# Side-chain requirements of a minibinder against a TIR domain

The chosen site on the TIR domain-containing protein of *Polarella glacialis* posed a mixed chemical problem. Aromatic and aliphatic groups lay among acidic, basic and hydroxyl side chains, next to a loop with accessible backbone. A binder had to cover the nonpolar surface while accommodating the polar groups around it. Every structure and outcome described here was computed, and none was measured.

Target sequence: MASAKIREAKLAAREDNPERRLRRSVSLSAGLPPGKKYHYFLSHKKEHSILGRQPESLAMAIHDSQMLAGFAGFFDVDDLKKITPEQLAADVRKSCAMVVVLHDETCVSSWCRFEWKEAELAGIPVLCIVDAHHVSRTKVLEQVKKCSSHLMVHQWVSYIDSYRHDASIQITDWLHEHATQN

Starting binder sequence: SSEEDERLSQQLSDFLLFLYTTDKSLEEKRAIVKRTLKRLEKLPPDNPVVKDNIEIAKQVLEHIEEKIAAQ

Computed backbone of the complex, before any changes:
Amino acid sequence: MASAKIREAKLAAREDNPERRLRRSVSLSAGLPPGKKYHYFLSHKKEHSILGRQPESLAMAIHDSQMLAGFAGFFDVDDLKKITPEQLAADVRKSCAMVVVLHDETCVSSWCRFEWKEAELAGIPVLCIVDAHHVSRTKVLEQVKKCSSHLMVHQWVSYIDSYRHDASIQITDWLHEHATQN
Amino acid sequence: SSEEDERLSQQLSDFLLFLYTTDKSLEEKRAIVKRTLKRLEKLPPDNPVVKDNIEIAKQVLEHIEEKIAAQ
Repeated sequence: MASAKIREAKLAAREDNPERRLRRSVSLSAGLPPGKKYHYFLSHKKEHSILGRQPESLAMAIHDSQMLAGFAGFFDVDDLKKITPEQLAADVRKSCAMVVVLHDETCVSSWCRFEWKEAELAGIPVLCIVDAHHVSRTKVLEQVKKCSSHLMVHQWVSYIDSYRHDASIQITDWLHEHATQN
Repeated sequence: SSEEDERLSQQLSDFLLFLYTTDKSLEEKRAIVKRTLKRLEKLPPDNPVVKDNIEIAKQVLEHIEEKIAAQ
């Protein structure tokens, strides 16, 4: 009993060690495979009819945290009308993975659905992030099932502001597993 | 109805984004986009979804015209 508790404490300390997690993140995220420009493409809607720019704000927070973790990401804060669909598809194909930020209006965006379909056609791994702090996860799942059901097979993470550190670690760990491919 | 207008405008906009990525000639793409934009412009532009999708079609047309002018 005491020996098992000591082992559990040592495992928990190793797993929760911030310095180890930071060193692993920096070390593993340094390289890009040939032909890739980004570790991830960040797909998001800019605005929400009620929440304003919350979708962009969450996407920016995720992008900033993963850039600090050492990943190169595609994040377009500017108006998408200045980029052609061909260039956008190329940026998806030049990405190792896609991270999708979801609200209960994201499915309305033809730009977002285009990006998600291009990720499917490119065969890159996808991580879905639901802003569960501001919208119903169930409502988002129902909408995606109807509009872009191919997203349903991927991993889904709920993002809640009071647990944002845990969500950021989950995203970082997922990117190390799927986006570096060393 | 409003829902039908939104759905049609979304279908047309999705079609235009994928059309742009095909290997059709720029002139053929332009003709298709112009016809599709005329269909979109018959829908109520005060609907926010329809308005956004009309803007997408205009952006696609502008990009095609710029590429043609650069030939």

The 71-residue binder met the target with its first and third helices. Helix 1 laid Leu17, Phe18, Tyr20 and Thr21 over a surface including target Pro85, Trp111 and Phe114, while Ser13 and Asp14 made polar contacts. Helix 3 ran past target Val108 and Trp111 to the Lys81–Thr84 loop. Each candidate was made from, and compared with, the best design so far, termed the parent. All swaps were in the binder.

## 1. Gln10→Leu

The swap Gln10→Leu was predicted to improve binding greatly. In helix 1, the glutamine had only grazed target Val108, Ser110 and Arg113, whereas leucine rested against Val108. Exchanging a loosely engaged amide for a hydrocarbon probably gave the valine a better nonpolar partner in this pose. The candidate became the parent.

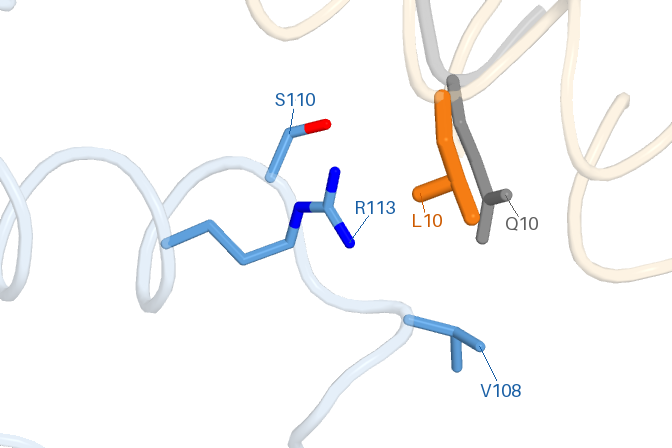
Gln10→Leu near target Val108, Ser110 and Arg113, with the old side chain gray, the new one orange and target residues blue. These views use one predicted model apiece and draw its polar contacts as dashes; only those that persist from model to model count as bonds in the text.

## 2. Ser13→Gln and Asp52→His

Together, Ser13→Gln and Asp52→His were predicted to impair binding severely. Ser13 had hydrogen-bonded to target Ser110, and Asp52, in helix 3, had lain near the like charge of target Glu47. The candidate could not be placed reliably on the target. Any relief of repulsion may have been outweighed by losing the compact serine, but the two effects were not separable. Neither swap was kept.

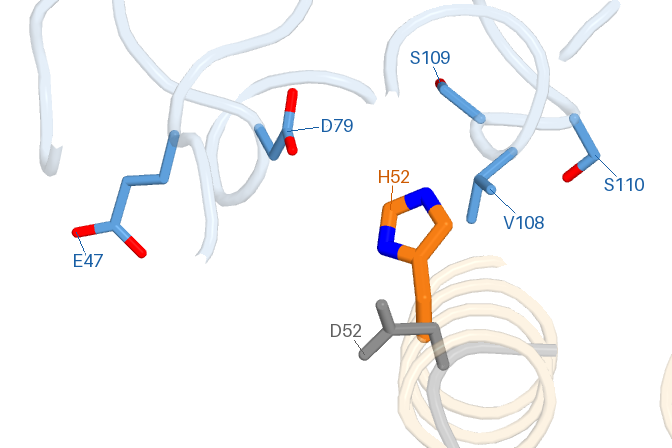
Asp52→His among target Glu47, Asp79, Val108 and Ser110.

## 3. Tyr20→Leu and Ile56→Leu

A large loss of predicted binding followed Tyr20→Leu with Ile56→Leu. In the parent, Tyr20 covered target Thr84, Pro85 and Glu86, and Ile56 in helix 3 leaned on Trp111. No dependable arrangement emerged for the candidate, which was discarded. Both positions stayed hydrophobic, suggesting that ring surface, branching or both mattered beyond hydrophobicity alone.

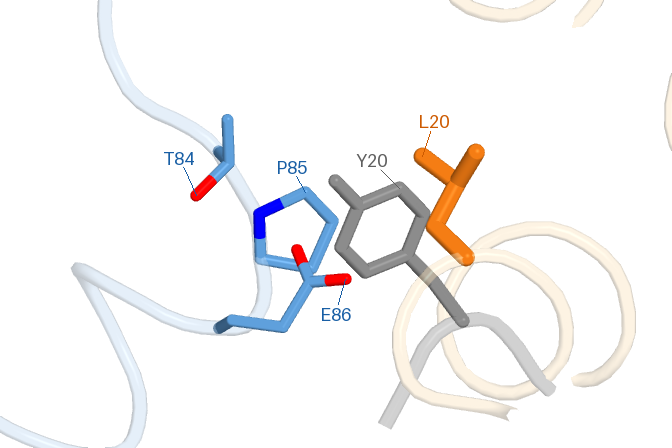
Tyr20→Leu beside target Thr84, Pro85 and Glu86.

## 4. Ile56→Met

On its own, Ile56→Met was predicted to impair binding substantially. Methionine still reached target Trp111, and binder Asn53 gained a hydrogen bond to Ser110. Helix 1, however, lost the bond from Asp14 to Ser110, along with the contacts of Tyr20 with Thr84 and Thr21 with Pro85. The longer, flexible chain may have altered how the helices sat on the target. Ile56 stayed.

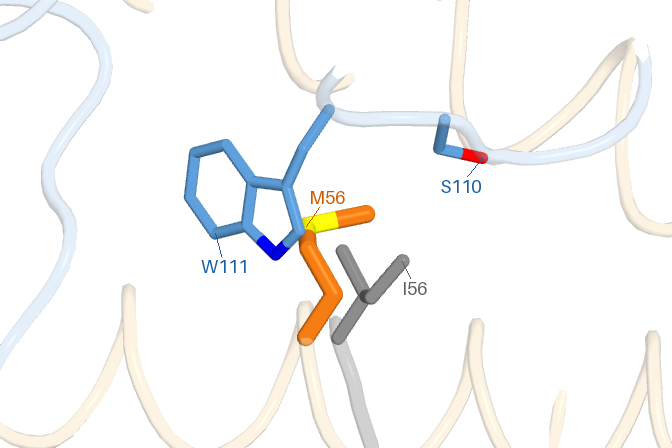
Ile56→Met next to target Ser110 and Trp111.

## 5. Leu10→Arg

With Leu10→Arg, the candidate was predicted to bind far less well than the parent. Arginine preserved the contact with target Val108 but also lay against target Arg113, bringing positive charges together. Repulsion was the likely cost, and leucine was retained.

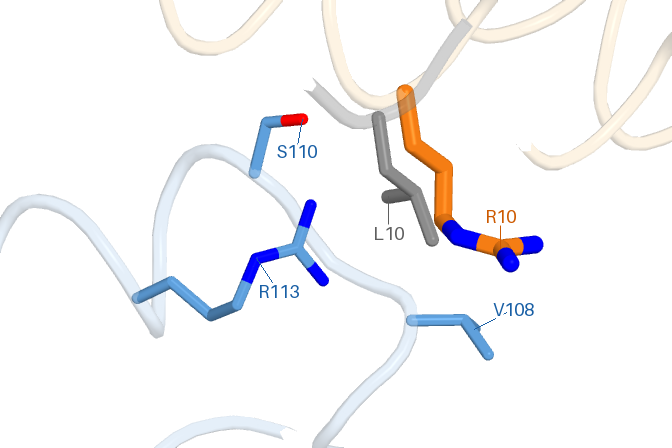
Leu10→Arg near target Val108, Ser110 and Arg113.

## 6. Tyr20→Arg and Gln59→Glu

The pair Tyr20→Arg and Gln59→Glu was predicted to impair binding sharply. Tyr20 had lain beside target Pro85 and Glu86, and Gln59, in helix 3, against Lys81. Each new charge could in principle have complemented its neighbor, yet the model found no convincing way to seat the binder. Charge pairing perhaps could not replace the original packing, although neither swap could be blamed individually. The parent stood.

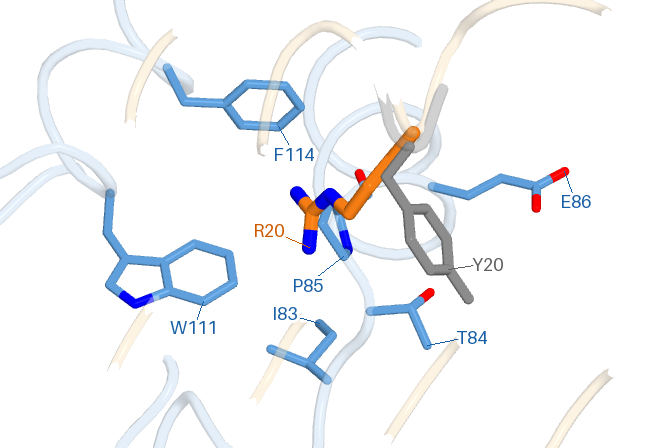
Tyr20→Arg, with the variant laid onto the parent's pose, near target Thr84, Pro85, Glu86 and Phe114.

## 7. Phe18→Leu and His63→Asn

Combining Phe18→Leu with His63→Asn was predicted to impair binding heavily. Phe18 made only marginal contact with target Phe114 in this parent. His63, in helix 3, hydrogen-bonded to the backbone of target Lys81 and Ile83 and lay against Lys82 and Thr84. The candidate's placement was uncertain, and it was dropped. Asparagine may have been too short to reach the loop, though the lost phenyl ring could also have contributed.

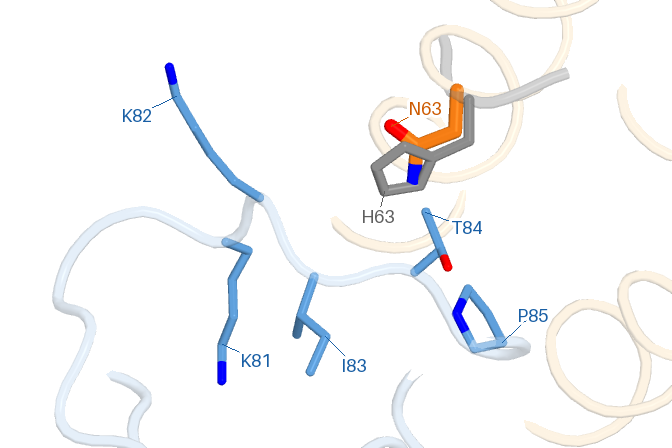
His63→Asn along the target segment from Lys81 to Pro85.

## 8. Leu17→Arg and Phe18→Ile

Predicted binding fell steeply with the adjacent swaps Leu17→Arg and Phe18→Ile. Leu17 had nestled against target Ser110, Trp111 and Phe114, with Phe18 at the edge of that patch. No trustworthy complex was obtained. Placing a charge against the aromatic rings in place of leucine was a plausible cause, but its effect was not isolated. Both swaps were rejected.

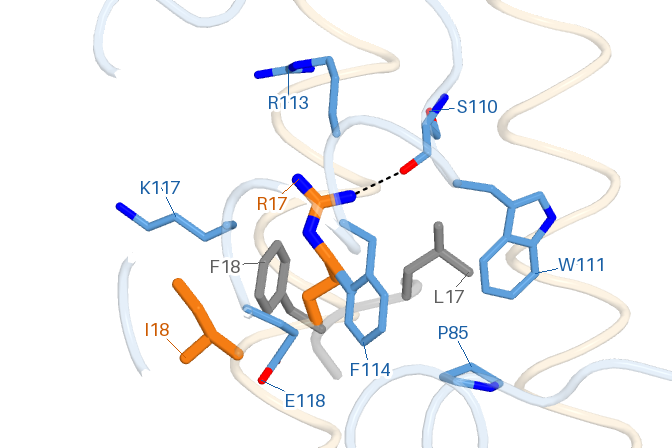
Leu17→Arg and Phe18→Ile facing target Trp111, Arg113, Phe114 and Lys117.

## 9. Gln59→Ile

The single swap Gln59→Ile was predicted to impair binding greatly. Glutamine had rested against target Lys81, and without it the binder's position was poorly defined. A flexible, neutral amide presumably suited this polar loop better than a branched hydrocarbon, although the parent's modest contact did not explain so large a loss. Gln59 remained.

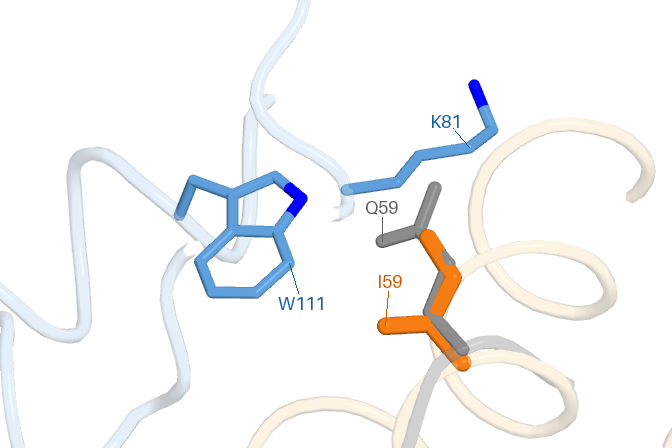
Gln59→Ile near target Lys81 and Trp111.

## 10. Ser13→Glu and Glu55→Gln

For Ser13→Glu with Glu55→Gln, the prediction was much weaker binding. Ser13 had supplied a hydrogen bond to target Ser110, while Glu55 in helix 3 merely brushed Lys81. The candidate yielded no reliable binding geometry and was set aside. Serine's more direct role made its replacement the likelier cause, though the pair could not establish this.

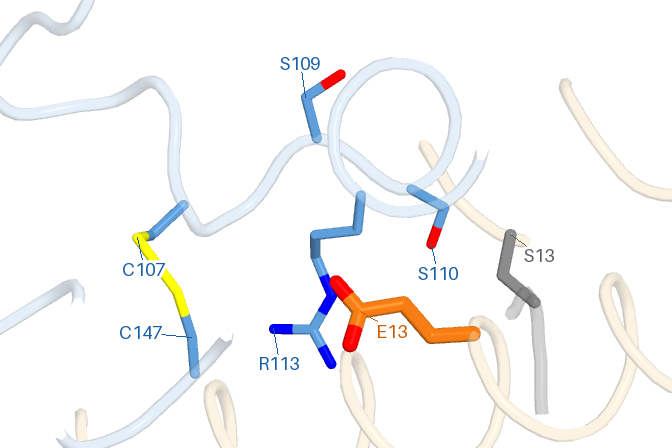
Ser13→Glu, with the variant laid onto the parent's pose, near target Cys107, Ser109, Ser110 and Arg113.

## 11. Asp14→Glu and His63→Gln

Together, Asp14→Glu and His63→Gln were predicted to improve binding. Asp14 had hydrogen-bonded to target Ser110 and formed a salt bridge with Arg113. The longer glutamate gave up Ser110 but bridged to both Arg113 and Lys117, also lying against the lysine. Gln63 bonded to the backbone of target Lys82 and Ile83, where histidine had used Lys81 and Ile83, and it still touched Thr84.

Elsewhere, binder Phe18 met target Glu118, and Asn53 gained a hydrogen bond to Ser110. The acid's added reach and the amide's fit to the loop could each have helped. Both swaps passed into the new parent.

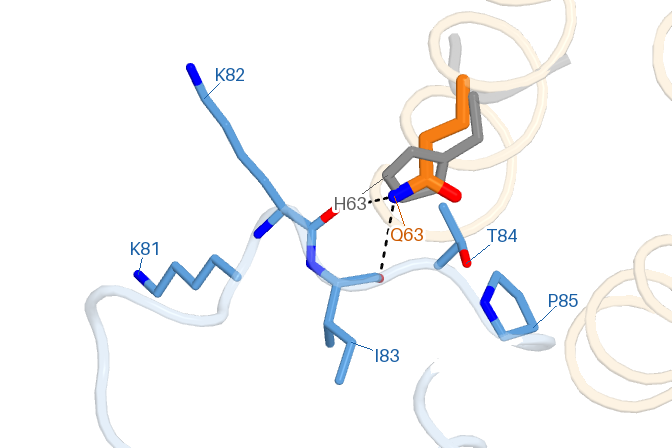
His63→Gln beside target Lys81, Lys82, Ile83 and Thr84.

## 12. Leu10→Gln

Leu10→Gln, which restored the starting residue, was predicted to improve binding. Where leucine had leaned on target Val108, glutamine now hydrogen-bonded to its backbone. Binder Tyr20 left Thr84, met Ala89 and Phe114, and formed a hydrogen bond with Glu118, while Glu14 lost its hold on Lys117.

The preference seen in the first candidate was thus reversed. With Glu14 and Gln63 present, the binder apparently sat so that the once loosely engaged amide could find a partner. This candidate became the parent.

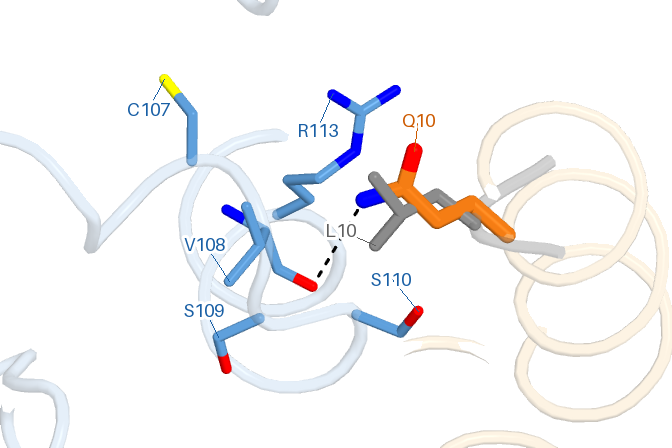
Leu10→Gln near target Cys107, Val108, Ser110 and Arg113.

## 13. Ser13→Asp

By itself, Ser13→Asp was predicted to impair binding severely. It removed the hydroxyl that bonded to target Ser110, and no credible pose remained. Glutamine and glutamate had also fared poorly here, albeit alongside other swaps. All three were larger than serine, so limited room for anything beyond a small hydroxyl was a reasonable inference. Ser13 was kept.

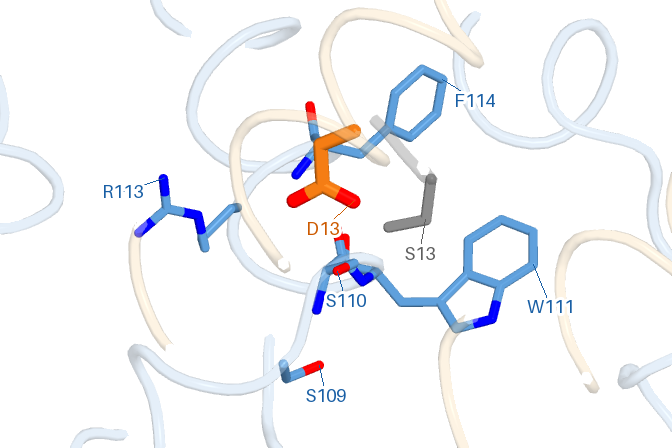
Ser13→Asp, with the variant laid onto the parent's pose, near target Ser110, Trp111, Arg113 and Phe114.

## 14. Leu17→Ile and Ile56→Thr

The candidate carrying Leu17→Ile and Ile56→Thr was predicted to bind far more weakly. Ile17 retained leucine's contacts with target Pro85, Ser110, Trp111 and Phe114, and Thr56 still touched Trp111. Binder Tyr20 and Thr21 gained contacts around Thr84, Pro85 and Phe114, but Gln10 lost its bond to Val108, Phe18 left Glu118 and Tyr20 left Ala89. Altered branching at 17, or a smaller, polar residue at 56, may have worsened the fit despite unchanged partners. Neither swap was adopted.

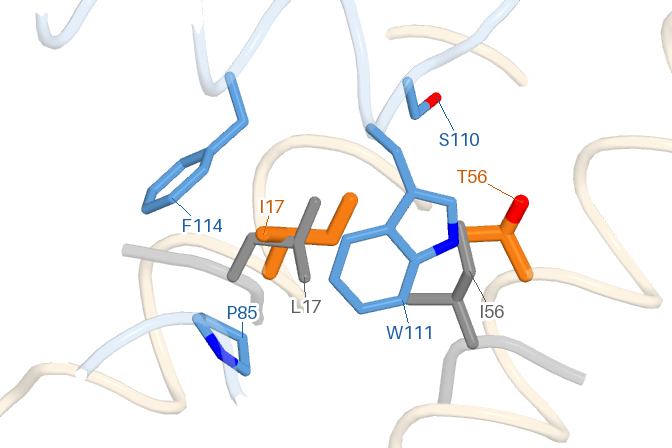
Leu17→Ile and Ile56→Thr around target Pro85, Ser110, Trp111 and Phe114.

## 15. Leu17→Asn

Leu17→Asn was predicted to impair binding greatly. Of leucine's target partners, asparagine retained only Phe114, and the binder shifted. Binder Ser9 picked up hydrogen bonds to Val108 and Ser110, but those from Gln10 and Ser13 disappeared, as did the packing of Glu14 against Arg113. The amide apparently could not stand in for leucine's hydrocarbon on the aromatic patch, and the parent was retained.

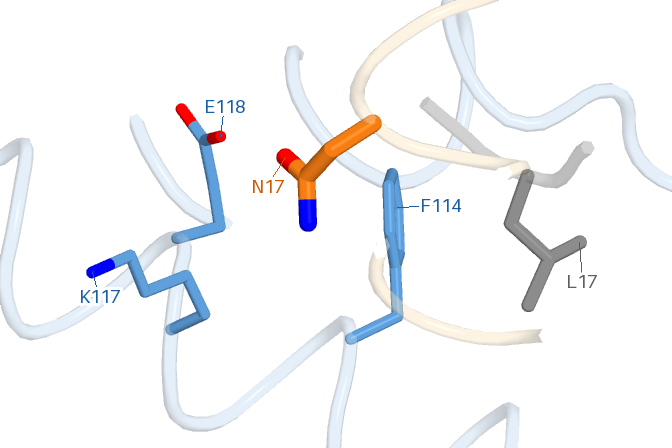
Leu17→Asn, with the old binder laid onto the new pose, near target Phe114, Lys117 and Glu118.

## The resulting design and the needs of the site

Candidate 12 was the best overall. It differed from the start only by Asp14→Glu and His63→Gln, had a confidently modelled interface, and was predicted to bind far better.

Final binder sequence: SSEEDERLSQQLSEFLLFLYTTDKSLEEKRAIVKRTLKRLEKLPPDNPVVKDNIEIAKQVLEQIEEKIAAQ

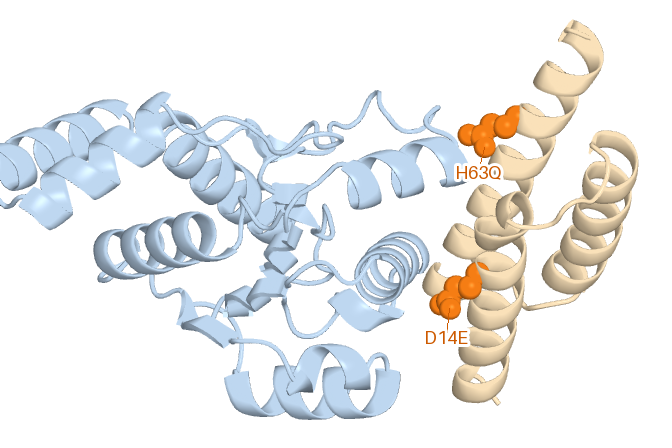
The whole final complex, with the target pale blue, the binder pale orange and side chains that differ from the start as orange spheres.

The predictions favored a closely fitted nonpolar center, with binder Leu17 against target Pro85, Trp111 and Phe114, and Ile56 against Trp111. Aromatic Phe18 and Tyr20 flanked this center, although their replacements were tested only in pairs.

Around it, they favored polar groups of suitable reach: a small hydroxyl at binder position 13 for target Ser110, an acid at 14 for Arg113, and neutral amides at 59 and 63 for the backbone of the Lys81–Ile83 loop. Glu14 and Gln63 were supported only jointly. Position 10 depended on context, with leucine preferred against target Val108 at first and glutamine once that pair was present.

The predictions argued against positive charge beside target Arg113, larger side chains at binder position 13, a polar residue at 17 and a branched hydrocarbon at 59. They also cautioned against seemingly conservative swaps in the center, where touching the same target residues did not ensure the same predicted binding.